# Reading a minibinder interface on a DUF695 protein

The target is a DUF695 domain-containing protein from Spirosomataceae. Its binding site is a set of strands and their neighboring loops, met by two helices of a 63-residue minibinder.

Target sequence: MNESYYPFGQPQIQYRYDFVSISREKEVLKRVLFTLTDTEQVYNLALLDVLPNGDVSDITETKNKDMRVVLATVVRIIVDFLNKNPQVIVLFQGSDEKRQRLYRIVINREIETVLEQFRIFGSIDDEIEPFIANRPYDFFLIIKR

Starting binder sequence: MTAYEFFKMMRDRSKRRLRRVQRRAERVAKSGKDPALLARLRRLIKVVKLVIKALEIAIKREQ

Computed backbone of the complex, before any changes:
């Protein structure tokens, strides 16, 4: 295991995963939703906070030091989803450049172990290529090989 | 089904989808009545093109 990540259970329903992130001061319930895009078999990933009233927010409140662990957890959730749904494609991106950089770090650390059975692509300016570390990708695409 | 056959199937489906979305975008653009839908269709075209490119790379690596 190359990156620390938060434990998550089996998906609550086919397209929803919940986990708790832990900061020094509070627990934040996180939700990963896989939403089918207008293209069949292609899912978009949304990372959300579940607020105390049960509503969800796409504005994350996680502190910087926990965010790397949160994104490592998301990568592991994508792996679980694709293992259970091997004929689909997942598109994902961070909400800002810091999170995009953290995704690149997490992916690079996991690519030879957890992600060996997947093909991962990064996109820049309407072009796409196999993932290479340290490239400023706009978003990522992952499929099971 | 082999990975090669699966990627080809997905690529061919995506190409058919692309043609359908492009034609729909053309009709919506000519009507001029729904700029929000046109913008959404144009974004979808970009995504489908990128999916096709990724699948073509995957197909080559399986040969």
């Amino acid at each position: 295991m190359n990156e620390s990540y938060y434990p998550f259970g089996q998906p609550q329903i086919q397209y929803r995963y919940d986990f708790v992130s832990i900061s020094r001061e509070k627990e934040v319930l996180k939700r990963v939703l896989f939403t089918l895009t207008d293209t069949e078999q292609v899912y978009n990933l949304a990372l959300l906070d579940v607020l105390p009233n049960g509503d969800v927010s796409d504005i994350t409140e996680t502190k910087n030091k926990d965010m790397r662990v949160v994104l490592a957890t998301v990568v592991r959730i994508i792996v679980d989803f694709l293992n259970k749904n091997p004929q689909v494609i997942v598109l994902f991106q961070g909400s800002d450049e810091k999170r995009q950089r953290l995704y690149r770090i997490v992916i690079n650390r996991e690519i030879e172990t957890v992600l060996e059975q997947f093909r991962i692509f990064g996109s820049i300016d309407d072009e796409i290529e196999p993932f290479i570390a340290n490239r400023p990708y706009d978003f990522f695409l992952i499929i099971k090989r | 089904m082999t990975a090669y056959e699966f990627f080809k199937m997905m690529r061919d489906r995506s190409k058919r989808r692309l043609r359908r979305v492009q034609r729909r975008a053309e009709r919506v653009a000519k009507s001029g009545k729904d700029p929000a839908l046109l913008a959404r269709l144009r974004r979808l075209i970009k995504v489908v093109k990128l999916v096709i490119k990724a699948l073509e790379i995957a197909i080559k690596r399986e040969q």

Nothing here is measured in an experiment: all structures and binding effects are computed predictions. Each design makes one change to the current lead, the best binder so far, beginning with the starting sequence.

## 1. Arg61Glu

On the binder's second helix, Arg61 lies against the target's Arg119, another positive side chain. What happens when glutamate reverses its charge?

Predicted affinity rises sharply, and this design becomes the current lead. Glu61 forms a salt bridge with Arg119, although much of the benefit may come simply from ending the repulsion.

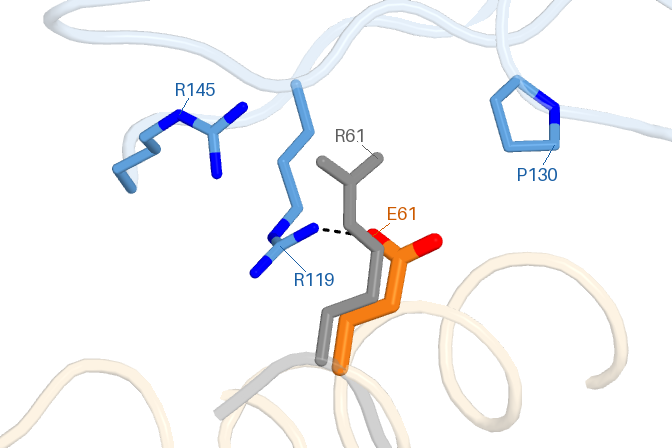
Arg61Glu, with the old side chain in gray, the new one in orange, and target Arg119, Pro130 and Arg145 in blue. In every panel, a dashed line is a polar contact in that particular model; a bond that most other predictions lack is treated as absent in the text.

## 2. Arg17His

Arg17, on the binder's first helix, hydrogen-bonds to the backbone of target Asp38. How does a shorter, ring-shaped histidine compare?

It is predicted to stabilize the complex and joins Glu61 in the current lead. His17 rests against target Asp38 and Thr39 and hydrogen-bonds to the latter. A compact ring may fit this loop better than a long, flexible arginine.

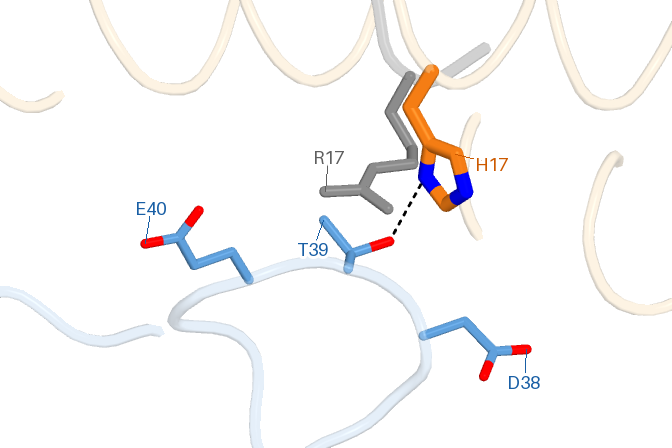
Arg17His beside target Asp38, Thr39 and Glu40.

## 3. Phe7Ile

The binder's Phe7, in the first helix, contacts target Arg119 and Ile143. What follows if isoleucine replaces the ring?

Predicted affinity holds about steady, and the lead keeps phenylalanine. Ile7 only grazes Ile143, while binder Phe6 and Met10 gain contact with target Ile89, which may compensate.

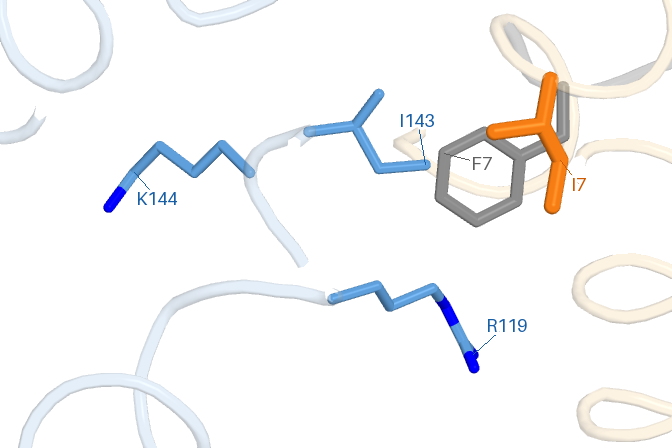
Phe7Ile near target Arg119, Ile143 and Lys144.

## 4. Leu50Asn

Leu50 on the binder's second helix nestles among target Asp126, Glu127, Ile128 and Phe139. How does asparagine, similar in size but polar, fare in these mixed surroundings?

The change is predicted to destabilize the complex severely and is dropped. Asn50 still touches all but Glu127. The likely cost is chemical: an amide gives up favorable contact with water to sit beside the nonpolar Ile128 and Phe139.

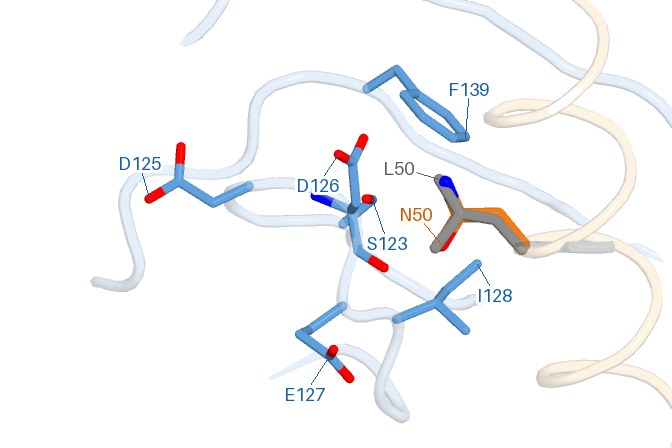
Leu50Asn among target residues including Asp126, Glu127, Ile128 and Phe139.

## 5. Arg13His

From the binder's first helix, Arg13 makes a salt bridge with target Glu40 and a hydrogen bond to Gln41. What does histidine do here?

Computed affinity hardly moves, and Arg13 stays. His13 touches Glu40 but makes neither polar bond, suggesting that those bonds contribute little, perhaps because water competes for them.

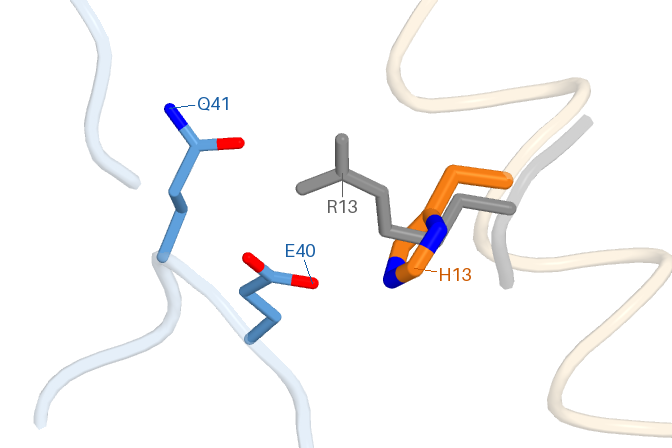
Arg13His beside target Glu40 and Gln41.

## 6. Ala58Glu

Ala58, on the binder's second helix, just brushes target Arg119. What comes of placing a glutamate so near that positive charge?

Predicted affinity falls steeply, so alanine remains. Glu58 does form a salt bridge with Arg119 and meets target Phe121, but binder Met1, Phe6 and Phe7 all lose contacts. A larger, charged group probably crowds this spot and sheds water at a cost the bridge cannot repay.

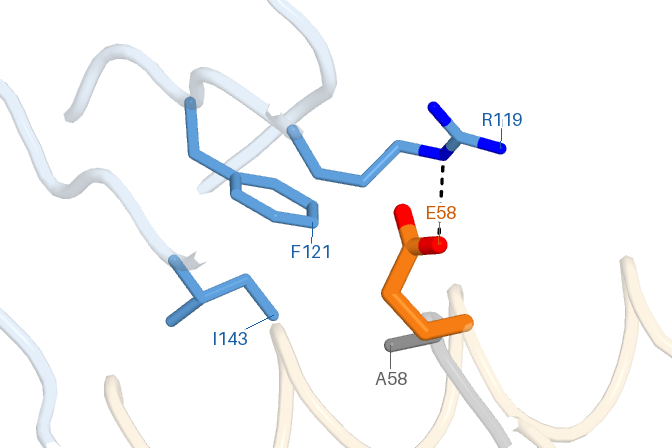
Ala58Glu with target Arg119, Phe121 and Ile143.

## 7. Phe6Tyr

In the binder's first helix, Phe6 lies against target Gln87 and Val88. Tyrosine adds only a hydroxyl group, so does it matter?

It does: the complex is predicted to be less stable, and the change is set aside. Tyr6 hydrogen-bonds to the Gln87 backbone but leaves Val88, and binder Arg13 loses its hydrogen bond to target Gln41. Accommodating the hydroxyl may shift the helix away from other contacts.

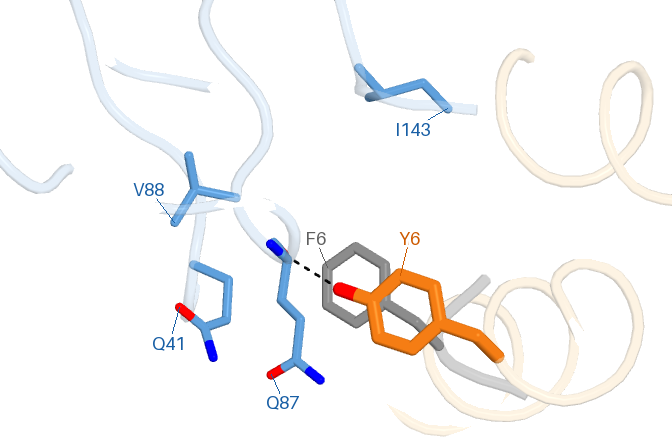
Phe6Tyr near target Gln41, Gln87, Val88 and Ile143.

## 8. Ala3Trp

Near the start of the binder's first helix, Ala3 scarcely reaches target Arg145. What is the effect of a much larger tryptophan?

Modelled affinity falls, and the lead retains alanine. Trp3 lies along target Lys144 and Arg145, but binder Met1, Phe6 and His17 lose contacts. The bulky ring seems to gain its place at the expense of the rest of the helix.

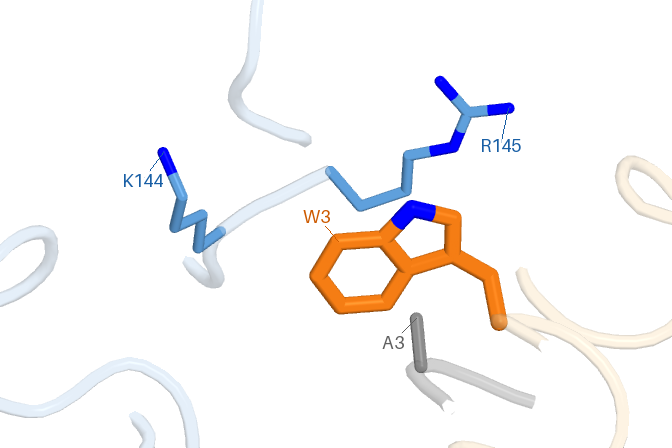
Ala3Trp beside target Lys144 and Arg145.

## 9. Ala54Met

Ala54 on the binder's second helix faces the nonpolar target residues Phe121, Ile128 and Leu141. How does this patch receive a longer methionine?

The change is predicted to destabilize the complex and is not kept. Met54 retains those partners and adds target Ile89 and Ile143, yet the first helix loses some contacts, including binder Arg13's salt bridge. Alanine may already fill the space, so that extra bulk alters how the binder sits.

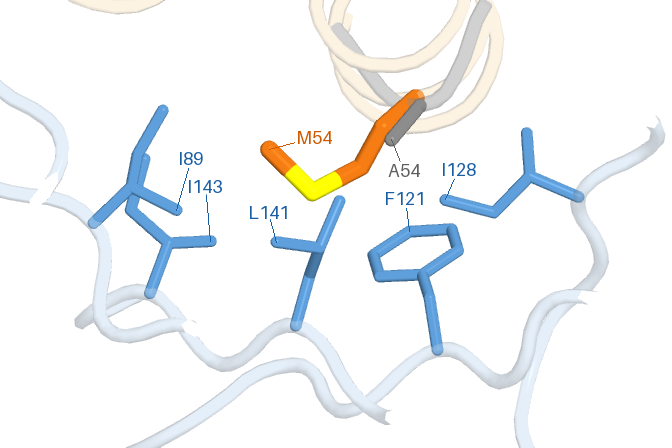
Ala54Met among target Ile89, Phe121, Ile128, Leu141 and Ile143.

## 10. Glu61Trp

The current lead's Glu61 pairs with target Arg119. What if an uncharged tryptophan takes its place?

Predicted affinity is about the same, and glutamate stays. Trp61 leans on Arg119 and target Pro130 with no salt bridge. Packing may replace the lost attraction, or the main need here may be just to avoid a positive charge.

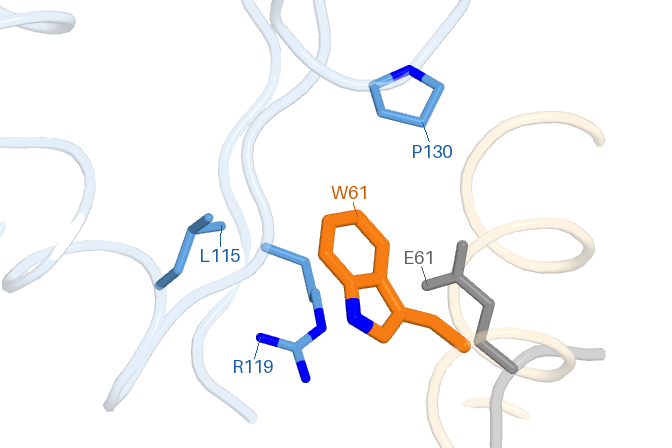
Glu61Trp with target Leu115, Arg119 and Pro130.

## 11. Ser14Gln

Ser14, on the binder's first helix, makes only glancing contact with target Thr39. Does glutamine's longer reach make a difference?

The predicted stability of the complex is essentially unchanged, so serine remains. Gln14 hydrogen-bonds to the backbone of target Glu40, a gain perhaps offset by the cost of holding a flexible side chain still.

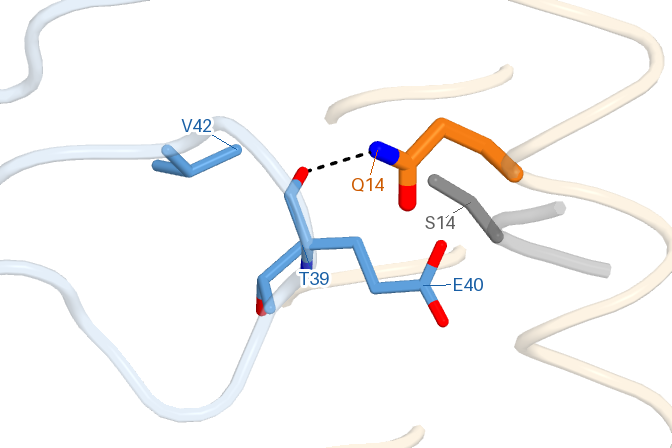
Ser14Gln near target Thr39, Glu40 and Val42.

## 12. Ile57Val

On the binder's second helix, Ile57 sits against target Phe121 and Pro130. What happens when valine shortens it by one carbon?

Predicted affinity falls, and the lead keeps isoleucine. Val57 touches the same partners, while binder Lys53 loses contact with target Ile128. The contacts explain little, though valine may cover this nonpolar surface less fully.

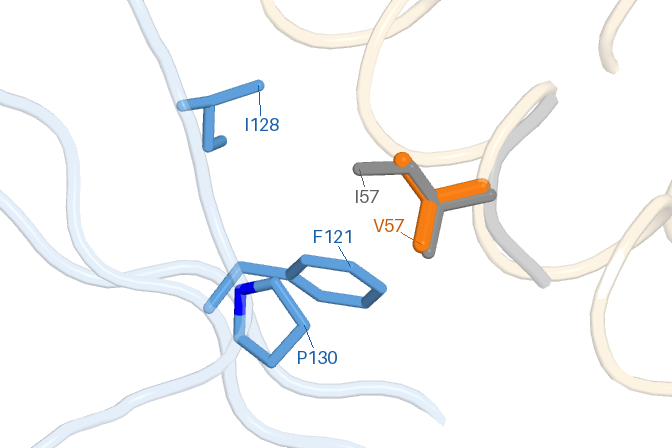
Ile57Val beside target Phe121, Ile128 and Pro130.

## 13. Phe6Arg

The binder's Phe6 still rests on target Gln87 and Val88. How does a long, positively charged arginine compare with the ring?

It is predicted to stabilize the complex, and this design becomes the current lead. Arg6 contacts target Pro86 and hydrogen-bonds to the backbone at Pro86, Lys144 and Arg145, while binder Ala3 and Phe7 gain contacts at the target's C-terminal end. Arginine's reach and multiple donors probably let it link backbone groups that neither phenylalanine nor tyrosine can.

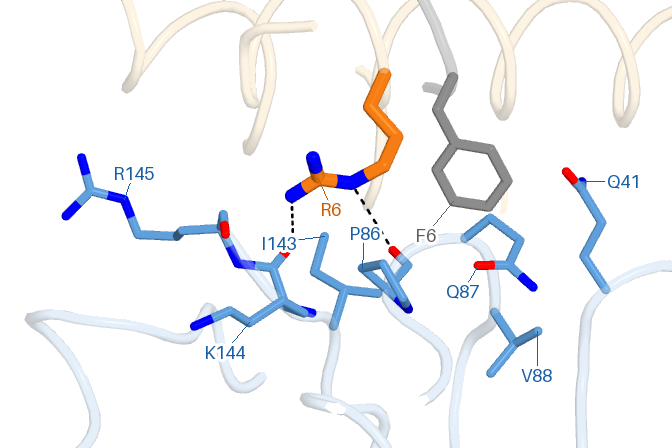
Phe6Arg among target residues including Pro86, Gln87, Val88, Lys144 and Arg145.

## 14. Leu50Met

Binder Leu50 contacts target Asp126, Glu127, Ile128 and Phe139. What does unbranched methionine do in its place?

Computed affinity stays level, and leucine is retained. Met50 meets the same target residues. Set beside the asparagine result, this suggests that nonpolar character matters more here than exact shape.

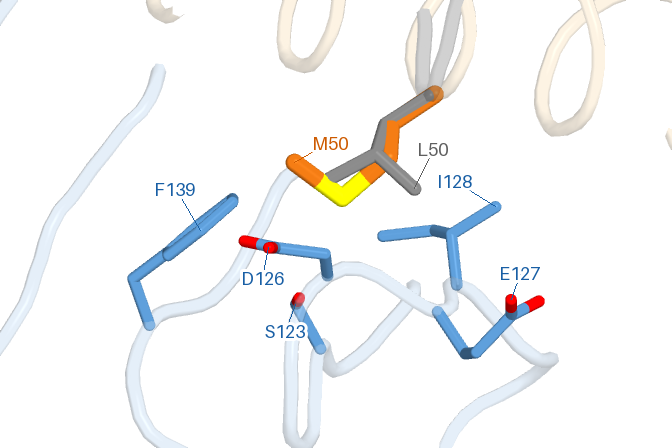
Leu50Met with target Ser123, Asp126, Glu127, Ile128 and Phe139.

## 15. His17Phe

In the current lead, His17 touches target Thr39 and Glu40 and hydrogen-bonds to the Glu40 backbone. How does phenylalanine's nonpolar ring fare?

Little change in affinity is predicted, so histidine stays. Phe17 keeps both partners without the hydrogen bond, supporting the idea that ring packing is what counts at this position.

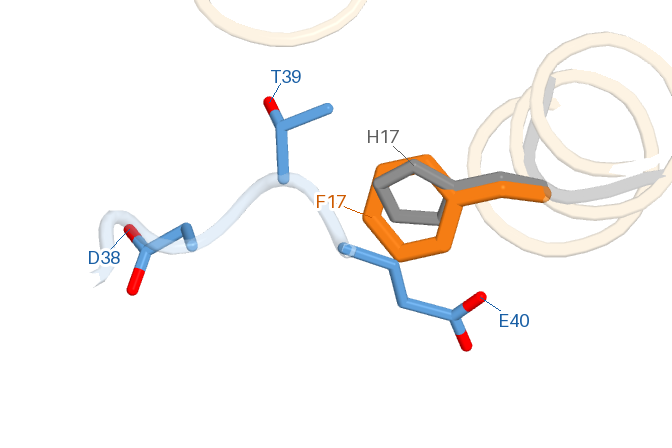
His17Phe beside target Asp38, Thr39 and Glu40.

## 16. Ile57Met

Binder Ile57 covers target Phe121 and Pro130. What follows from lengthening it to methionine?

The complex is predicted to be about equally stable, and the lead is unchanged. Met57 also reaches target Ile128 and Glu129, while binder Ala54 loses touch with Ile128. Together with valine, this suggests that isoleucine provides enough bulk and further reach adds little.

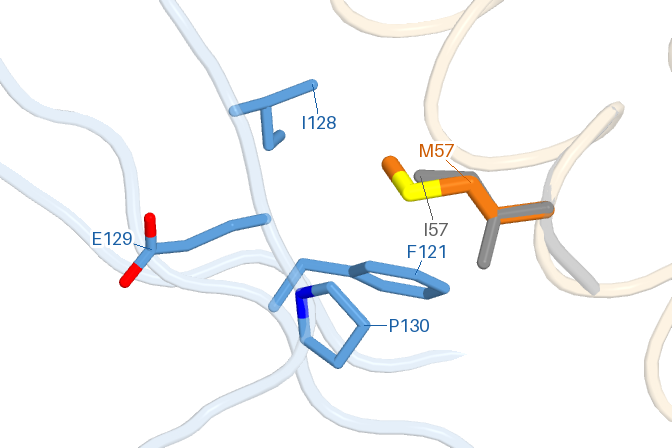
Ile57Met near target Phe121, Ile128, Glu129 and Pro130.

## 17. Glu61Asp

Binder Glu61 lies against target Arg119 and forms a salt bridge with it. What happens when aspartate carries the same charge on a shorter chain?

Predicted affinity barely shifts, and Glu61 remains. Asp61 only skims Arg119 and makes no bridge, which suggests that the bridge itself is dispensable.

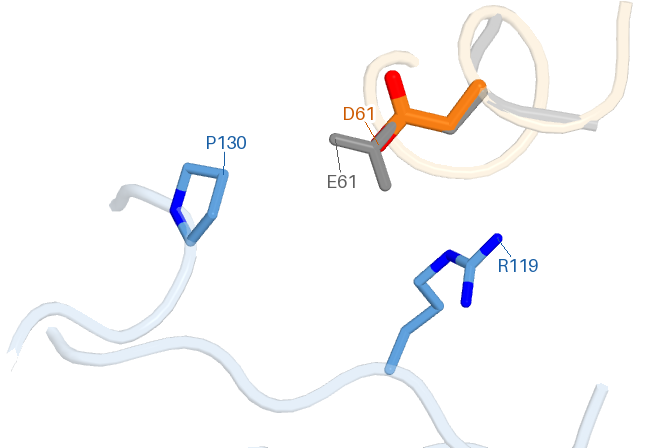
Glu61Asp with target Arg119 and Pro130.

## 18. Val51Ile

Val51, on the binder's second helix, lightly touches target Thr39, Val42, Ile89 and Leu141. What does isoleucine's extra carbon do?

It leaves modelled affinity much as it is, and valine stays. Ile51 fits more closely against Val42 and Leu141, but binder Met10 loses contact with target Gln41 and Val88. The effects may cancel.

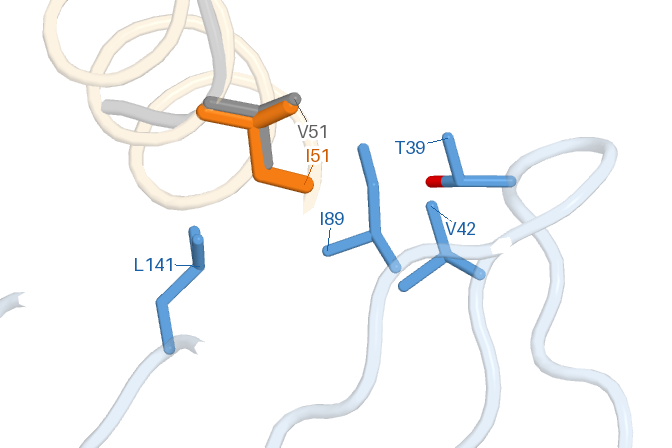
Val51Ile among target Thr39, Val42, Ile89 and Leu141.

## 19. Glu61Gln

Binder Glu61 offers target Arg119 a negative partner. How does glutamine, alike in shape but neutral, compare?

Predicted affinity is similar, and the lead keeps glutamate. Gln61 touches Arg119 and hydrogen-bonds to it. Since glutamate, tryptophan, aspartate and glutamine fare alike, the large benefit of replacing Arg61 most likely comes from removing its positive charge.

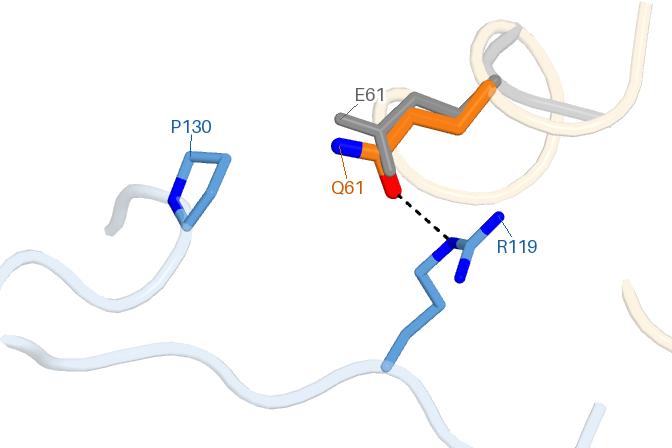
Glu61Gln beside target Arg119 and Pro130.

## What the target wants from a binder

The best design overall is Phe6Arg+Arg17His+Arg61Glu. Its interface is modelled with confidence, and its predicted affinity is far above that of the starting binder.

Final binder sequence: MTAYERFKMMRDRSKRHLRRVQRRAERVAKSGKDPALLARLRRLIKVVKLVIKALEIAIKEEQ

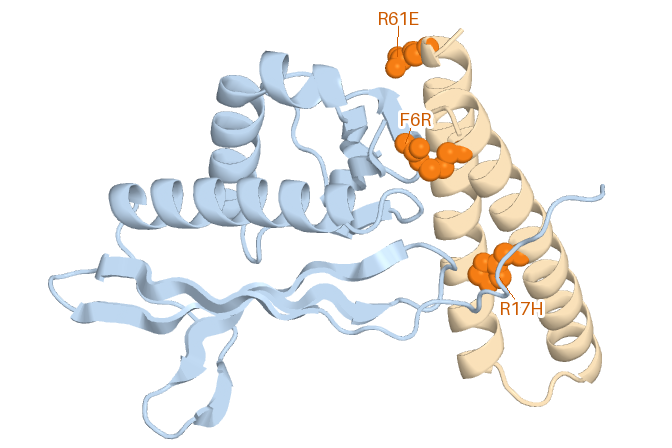
The whole final complex, with the target in pale blue, the binder in pale orange and the side chains of Phe6Arg+Arg17His+Arg61Glu as orange spheres.

On the binder's second helix, the predictions favor a nonpolar face against target Phe121, Ile128, Pro130 and Phe139. That means leucine or methionine at binder position 50, isoleucine or methionine at 57, and small alanines at 54 and 58. Position 61, opposite target Arg119, accepts either acidic or neutral side chains.

On the first helix, they favor arginine at 6 to bond with the target's backbone, and a ring at 17 to rest on the loop around target Thr39. Binder positions 7, 13 and 14, like 51 on the other helix, tolerate the one alternative tried at each.

The largest predicted penalties come from positive arginine at 61, polar asparagine at 50 and glutamate at 58. The predictions also argue against tryptophan at 3, tyrosine at 6, methionine at 54 and valine at 57. Several of these changes add a local contact while others are lost, so each side chain is best judged by its effect on the whole interface.